# Editing an antibody Fv against an Actinomadura crystallin-domain protein

The target was a beta/gamma crystallin 'Greek key' domain-containing protein from Actinomadura.

Target sequence: MKVLTGALALGCAAGVALGTATAASASVGDFTYRSGQKDFRLHNEADGPCHSLAEMGSRFKNLTGTTVELFSDKDCHGRHAYMEPHAGAAGAPEWAWSFRFLP

Starting Fv, with VH and VL each numbered sequentially: VH: EVQLVQSGAEVKKPGESLKISCKGSGYKFALSDIGWVRQMPGKGLEWMGVIAPYTSKIRYSPSFQGQVTISADKSISTAYLQWSSLKASDTAMYYCARGKFGFREGQSDYTMDVWGKGTTVTVSS VL: QSVLTQPPSASGTPGQRVTISCSGSSSNIGANGVYWYQQLPGTAPKLFIYRNNQRPSGVPDRFSGSKSGTSASLAISGLRSEDEADYYCAAWDDSTDAAVFGTGTKVTVL

Backbone model:
Amino acid sequence: MKVLTGALALGCAAGVALGTATAASASVGDFTYRSGQKDFRLHNEADGPCHSLAEMGSRFKNLTGTTVELFSDKDCHGRHAYMEPHAGAAGAPEWAWSFRFLP
Amino acid sequence: EVQLVQSGAEVKKPGESLKISCKGSGYKFALSDIGWVRQMPGKGLEWMGVIAPYTSKIRYSPSFQGQVTISADKSISTAYLQWSSLKASDTAMYYCARGKFGFREGQSDYTMDVWGKGTTVTVSS
Amino acid sequence: QSVLTQPPSASGTPGQRVTISCSGSSSNIGANGVYWYQQLPGTAPKLFIYRNNQRPSGVPDRFSGSKSGTSASLAISGLRSEDEADYYCAAWDDSTDAAVFGTGTKVTVL
């Protein structure tokens, strides 16, 4: 399940006239991985932005409600793999250099 | 069951346009790649390119860059191969295949694990 | 376009071992996994070997693959009449950022 970030959830209030509210989505839940000798945990991250790793990533686990796209190169370049929502470790590539949460 | 269903055979004249289709079912279409492969009569397989339907990112083989257009509409689980002006040398069988990259043992791999039955395109005067 | 080189044909009698070579370069076979596809007459190709030497479910264990340097080999042991087909190797080529097929080998069972 995705969480809208930014101004508001438009489906909650019929007839609300809001100005320039922008609907954005965020991952709900945890995405964990190892980079170098450290373990990382991302919680409720925004969809879209690329996460480039300073050191090669591994042990990816997707417990978010969002599809994750992982890449062979930094800056979300190169060849890609997908991890489905709530997949845990299923579908995880053995290594990656960047990833992003897909809207 | 995972399937790729391709559009029917085409008989065309040089100069005509054509768009053939490949519809996937039985899997999450947007989350796998679709590749296109040409096989001219009596010849071998030629990889033409691949599209990632979720993002619309396309890679073409150098031999096919600028010669065809690959596209997809993930809302109807369909990939396309398109010519703006057919030549007689486009006469061939065209396959679509589900593609997947793998990251293992320091290598990147590309697998075509499910294939459509092909679309025969005949271009003659 | 880059191409992987295969012998145009190979043959054997039932029960024999047939091998098919596939020669490439450092940017394709030397860097990345090798795949083999079988194409029976009048049909679409089917994946037979992935990542050099792995078989998908349903492919008989008499088919085996190997890779050394920039070359790969497919072996068919215990050759059977149903193995008569065209066989293509394939690999990703890092220099062109594209997949490349071999020239194909027609296997004939005598």

All structures and binding effects described here were predicted by computation, and none is an experimental finding.

## The VH loops beside target G78 and H80

Round 1 made the edit VH R59N in CDR-H2, where the arginine had hydrogen-bonded to the backbone of target G78. Predicted affinity increased, and the variant became the current lead. The asparagine had no stable contact with the target, so the contacts did not explain the gain. Possibly the long, charged arginine cost more to hold in place than its bond returned.

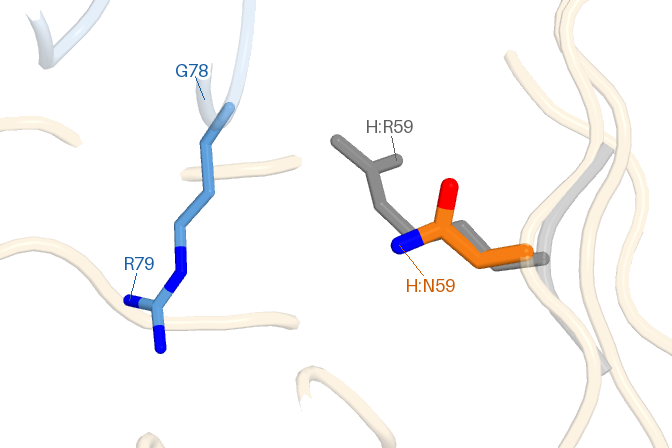
VH R59N beside target G78 and R79, with the old side chain in gray, the new one in orange and target residues in blue. The close-ups each come from a single predicted structure, whose polar contacts are dashed; only those that persist from model to model count as bonds in the text.

Round 2 tried VH D33F in CDR-H1, replacing an aspartate that lay against target H80 and hydrogen-bonded to it. The variant was far inferior to the current lead by the score and was dropped. It could not be placed reliably on the target, leaving no contacts to inspect. In this background, exchanging a small polar partner for a bulky ring may have disturbed the fit.

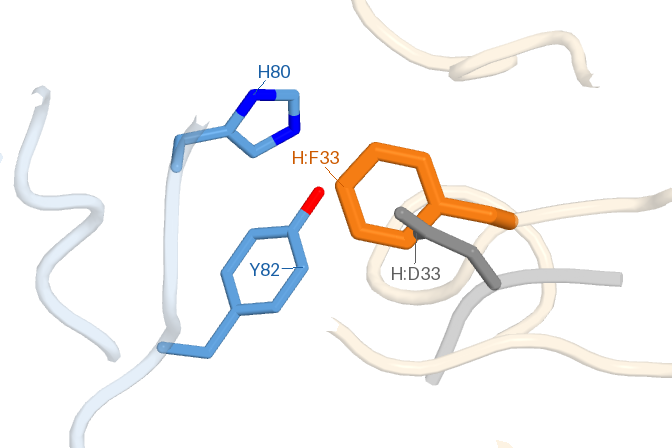
VH D33F with target H80 and Y82.

## CDR-H3 and VL around target E94, W95 and R79

Round 3 combined VH A30N, E105R and Q107G. VH A30 had only grazed target Y82, as VH Q107 had target W95, while the backbone of VH E105 bonded to target E94. Predicted affinity was essentially unchanged, and the lead stayed. All three contacts persisted as before. A backbone hydrogen bond needs no particular side chain, which probably explained why the charge reversal was tolerated.

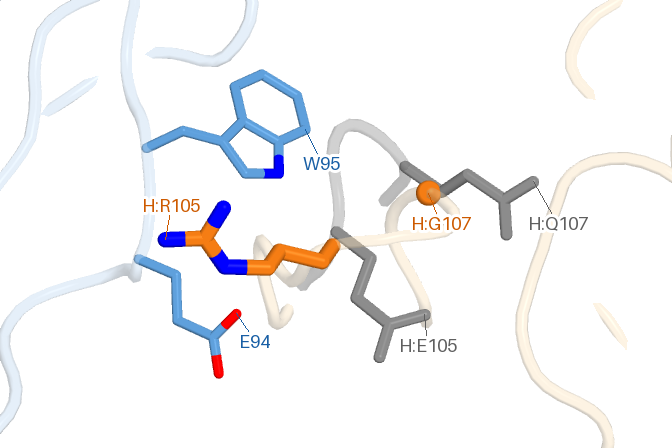
VH E105R and Q107G with target E94 and W95.

Round 4 tested VH Q107T alone, at the glutamine that brushed target W95. The variant scored level with the current lead and was not kept. The threonine's backbone formed a hydrogen bond to target W95, showing that a new bond in a model need not bring a net gain.

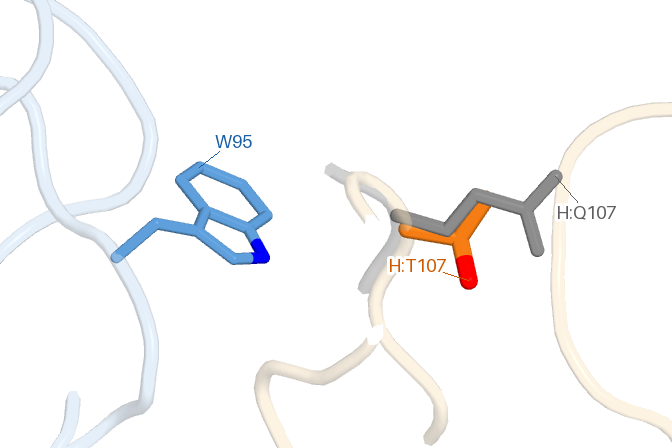
VH Q107T with target W95.

Round 5 joined VH A30N and R104Y to the reversion VH N59R. VH R104 had rested against target E94 in a salt bridge, whereas VH A30 and N59 made little or no contact. Predicted affinity held steady, and the edits were set aside. The tyrosine still lay against target E94, VH R59 regained its bond to target G78, and VH N30 remained peripheral. The salt bridge appeared dispensable, though a gain from one edit could have masked a cost from the reversion.

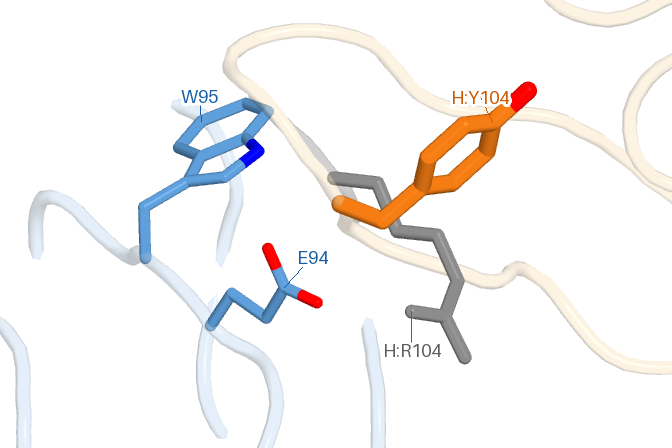
VH R104Y with target E94 and W95.

Round 6 introduced VH D33N, VH S108E and VL W92Y. The aspartate had bonded to target H80, while the serine and tryptophan both pressed against target R79, the serine also hydrogen-bonding to it. Predicted affinity decreased sharply, and the variant was discarded. No dependable binding geometry emerged. Disturbing the partners of two adjacent target residues may have been too much, but no single edit could be blamed.

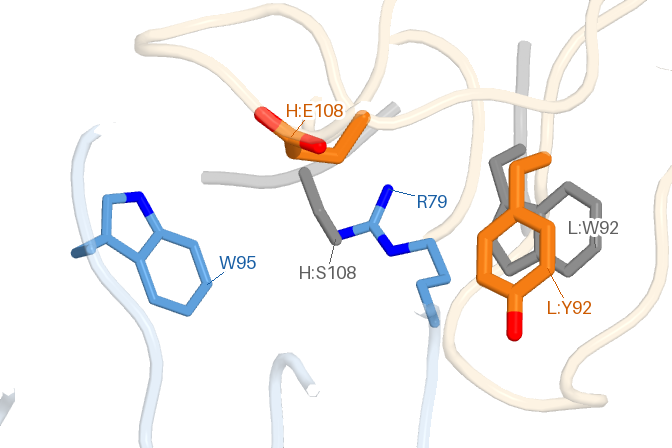
VH S108E and VL W92Y with target R79 and W95.

Round 7 made VH A30T, VH Q107T and VL N32D, at positions that had only skimmed target Y82, W95 and R79, respectively. The result was comparable by the score, so the current lead remained. VL D32 formed a salt bridge with target R79, VH T107 again bonded through its backbone to target W95, and VH T30 stayed marginal. The new polar contacts may have only repaid the cost of shedding water.

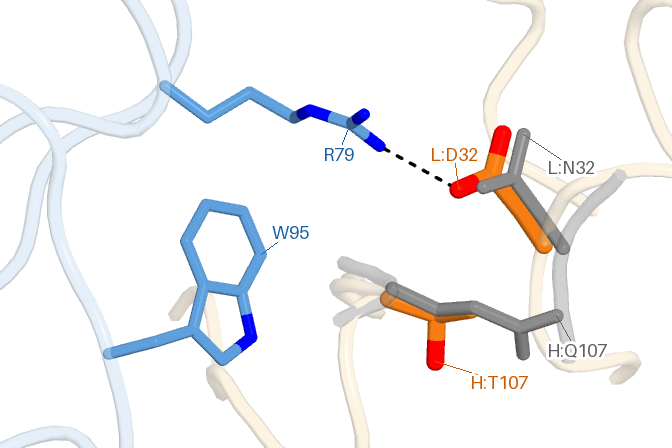
VH Q107T and VL N32D with target R79 and W95.

Round 8 brought together VH R104Y, VH Q107G and VL N32E. The arginine had been salt-bridged to target E94, and the other two residues had lightly touched target W95 and R79. This variant was superior by the score, and all three edits entered the current lead. The backbones of VH Y104 and G107 bonded to target W95, and VL E32 formed a salt bridge with target R79. VH F103 also reached target A81, although VH E105 came near the like charge of target E94.

Glycine may have let the loop settle differently, and glutamate reaches farther than aspartate. However, similar contacts had brought no gain in round 7, and no edit was tested alone, so the credit belonged to the combination.

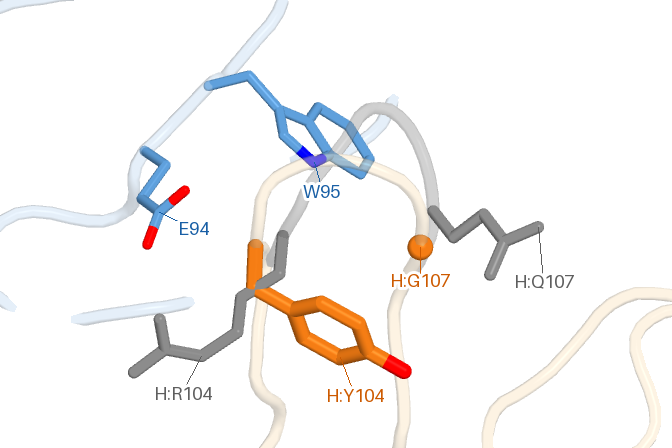
VH R104Y and Q107G with target E94 and W95.

## CDR-H1 and CDR-H2 around target Y82

Round 9 isolated VH A30N, at the alanine on the fringe of target Y82. Predicted affinity did not move appreciably, and the edit was not retained. The asparagine was just as peripheral, and a new contact between VH Y54 and target Y82 made no evident difference.

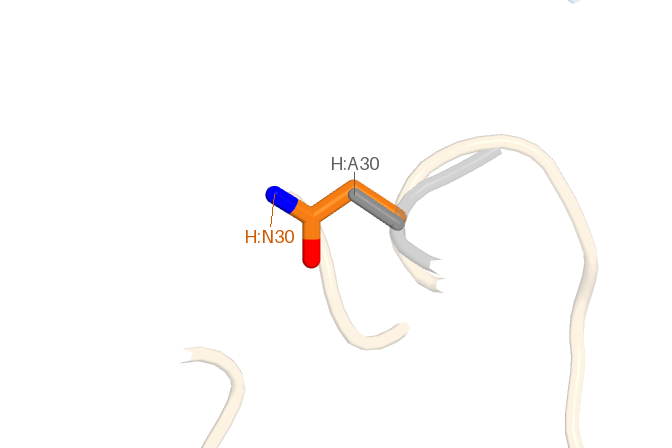
A close-up of VH A30N.

Round 10 tried VH Y54R. The tyrosine had leaned on target L102 and hydrogen-bonded to the backbone of target P103. By the score, the variant was on a par with the current lead, which stayed. The arginine kept the contact with target L102 and paired with target E69, but also approached the positive target R100. Elsewhere, contacts with target E94 were gained while some packing on target H80, A81 and E84 was lost. These changes plausibly cancelled out.

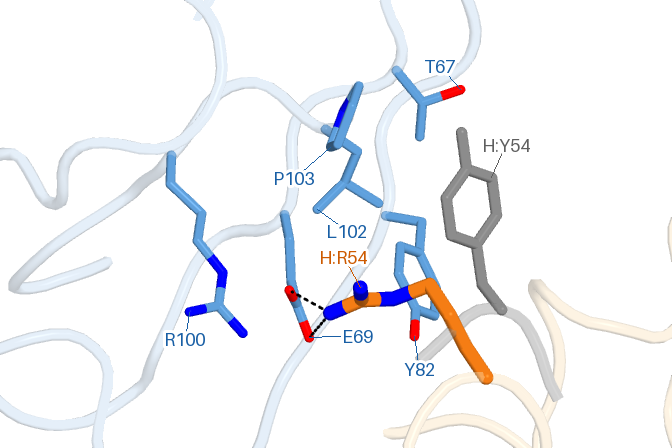
VH Y54R with target E69, R100, L102, P103 and their neighbours.

Round 11 made VH L31Q, replacing a leucine nestled against target T67, Y82 and E84. Predicted affinity decreased, so the leucine was kept. The glutamine still touched target T67 and Y82 and added a hydrogen bond to the threonine, but it no longer reached target E84. VH K28 also lost its packing and salt bridge there. The new bond apparently could not make up for these losses and the leucine's nonpolar surface.

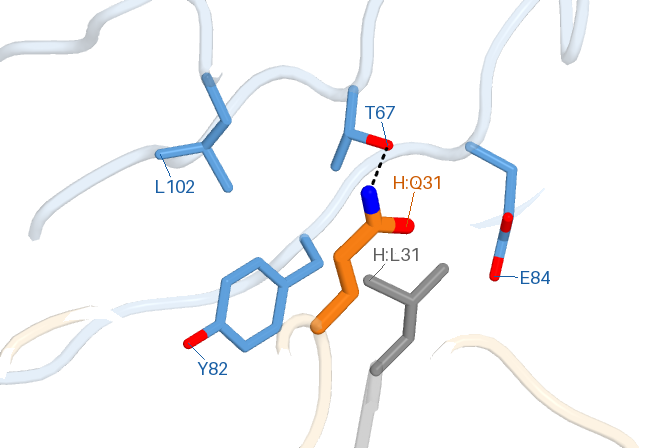
VH L31Q with target T67, Y82, E84 and L102.

## The surface around target R79 and H80

Round 12 combined VH T55S, VH F103M and VL E32V. VH F103 had been surrounded by target F71, S72, R79, H80, A81, P93 and W95. VL E32 had paired with target R79, and VH T55 had sat at the edge of target E69, Y82 and R100. The variant proved markedly inferior by the score and was dropped.

The methionine preserved a backbone bond with target E94 but lost touch with target R79, H80 and A81. The valine gave up the salt bridge, and the serine grazed only target R100. Weaker engagement around target R79 was a likely cause, though the edits' shares could not be separated.

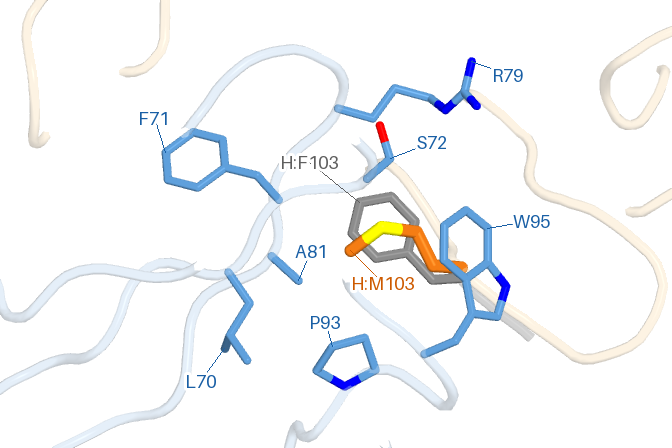
VH F103M among target L70, F71, S72, R79, A81, P93 and W95.

Round 13 paired VH A30N with VH D33F. The alanine had still only brushed target Y82, and the aspartate had retained its packing and hydrogen bond with target H80. Predicted affinity increased, and both edits passed into the current lead. VH F33 lay against target H80 and Y82, whose rings suit an aromatic partner, while VH N30 stayed peripheral. Target E94 gained packing from VH Y104 and a salt bridge from VL R51, and was no longer close to the charge of VH E105. VH G107 lost its bond to target W95, and VH F103 its contact with target A81.

Because VH A30N alone had been neutral on the same lead, the phenylalanine was the likelier contributor. Yet VH D33F had fared very poorly in round 2. Its benefit therefore seemed to depend on the round 8 edits, on VH N30, or on both.

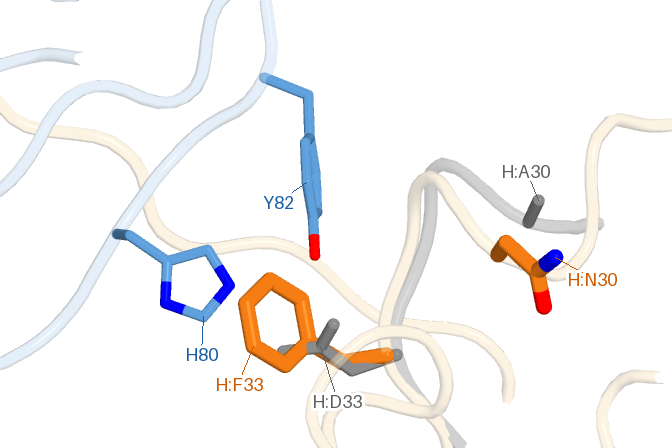
VH D33F and A30N with target H80 and Y82.

Round 14 made VH A52S and VL W92Y. The alanine had scarcely reached target H80 and Y82, and the tryptophan had rested on target R79. Predicted affinity decreased steeply, and neither edit was kept. The contacts did not account for this: the serine bonded to target Y82, the tyrosine still met target R79, and VL D94 gained a salt bridge to that arginine. Both variants carrying VL W92Y had done badly, hinting that the larger ring mattered, but that edit was never isolated.

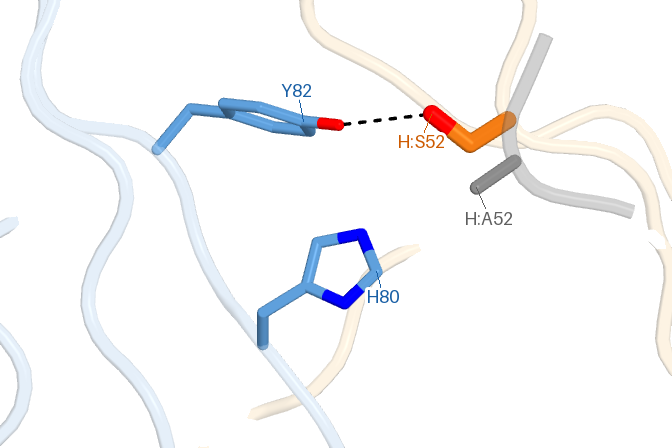
VH A52S with target H80 and Y82.

## The CDR-H3 backbone along target E94

Round 15 tested VH E105R alone, at the glutamate whose backbone bonded to target E94. The variant was about equal to the current lead by the score and was not adopted. The arginine made the same bond and no salt bridge, suggesting that the side chain contributed little.

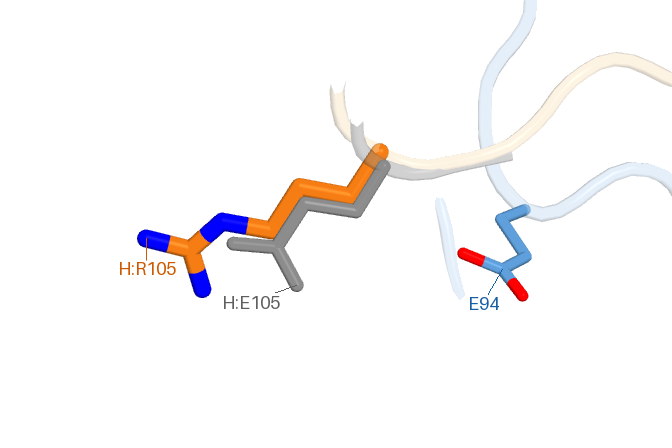
VH E105R with target E94.

Round 16 tried VH F103V. The phenylalanine had contacted target S72, R79, H80, P93 and W95, with its backbone bonded to that of target E94. Predicted affinity decreased greatly, and the current lead stood. The modelled complex was too uncertain to interpret. A short, branched valine probably could not fill the space left by the ring, and this single edit marked the position as a likely anchor.

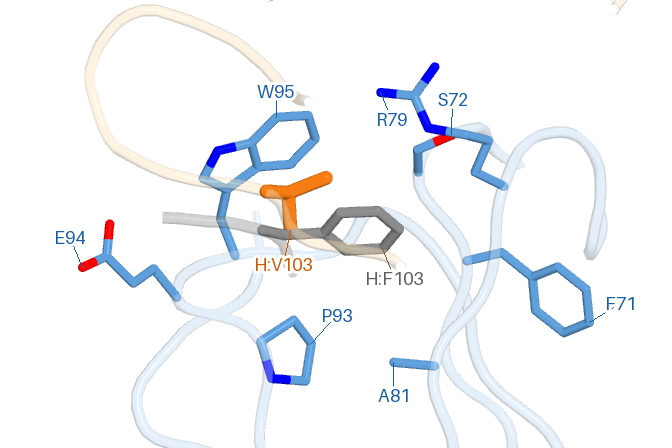
VH F103V among target F71, S72, R79, A81, P93, E94 and W95.

Round 17 made VH E105K, again at the residue that met target E94 through its backbone. Predicted affinity stayed about the same, and the edit was left out. The bond survived, while VH F103 gained contact with target F71 and VH K57 lost a bond to the backbone of target G78. As with arginine, a positive charge here seemed to offer no advantage.

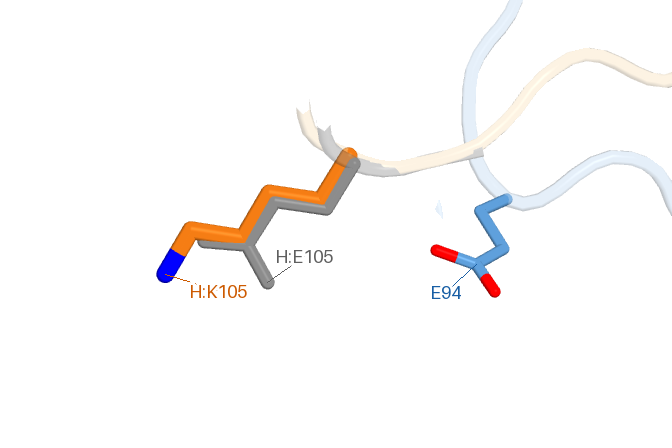
VH E105K with target E94.

## The interface as a whole

The best design was the lead from round 13, carrying VH A30N, D33F, R59N, R104Y and Q107G with VL N32E. It was far superior to the starting Fv by the score, and its interface was predicted with confidence.

Final Fv: VH: EVQLVQSGAEVKKPGESLKISCKGSGYKFNLSFIGWVRQMPGKGLEWMGVIAPYTSKINYSPSFQGQVTISADKSISTAYLQWSSLKASDTAMYYCARGKFGFYEGGSDYTMDVWGKGTTVTVSS VL: QSVLTQPPSASGTPGQRVTISCSGSSSNIGAEGVYWYQQLPGTAPKLFIYRNNQRPSGVPDRFSGSKSGTSASLAISGLRSEDEADYYCAAWDDSTDAAVFGTGTKVTVL

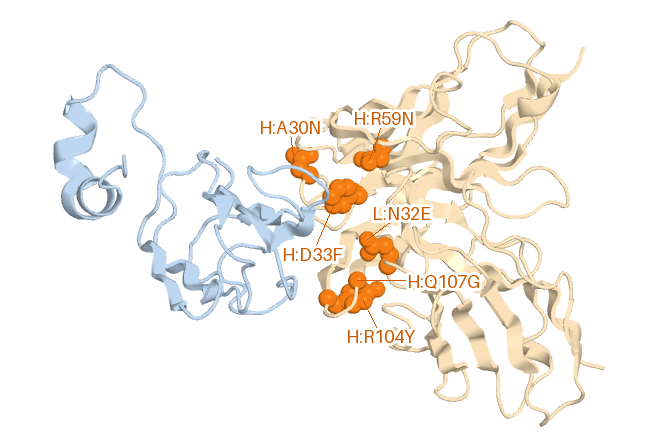
The whole final complex, with the target in pale blue, the Fv in pale orange and side chains that differ from the start as orange spheres.

The predictions favored an aromatic centre. VH F103 sat among target S72, R79, H80, P93 and W95, and VH F101 lay against target R79 and H80. VH F33 covered target H80 and Y82, but was favored only alongside other edits. Target R79 was best served by a mixture of partners: an acid at VL 32, a hydrogen-bonding serine at VH 108 and tryptophan at VL 92.

Around this centre, the models favored a nonpolar leucine at VH 31, with VH K28 paired to target E84. Target E94 and W95 were held largely by the CDR-H3 backbone, supported by VH Y104 and VL R51. Asparagine was preferred to arginine at VH 59, while VH 30, 54, 105 and 107 tolerated the replacements tried.

The predictions argued against removing the ring at VH 103 or placing glutamine at VH 31. Less certainly, since those edits came in groups, they argued against shrinking VL W92 or stripping the charge from VL E32. Extra hydrogen bonds and salt bridges did not reliably raise predicted affinity, and the favored designs kept the central packing in place.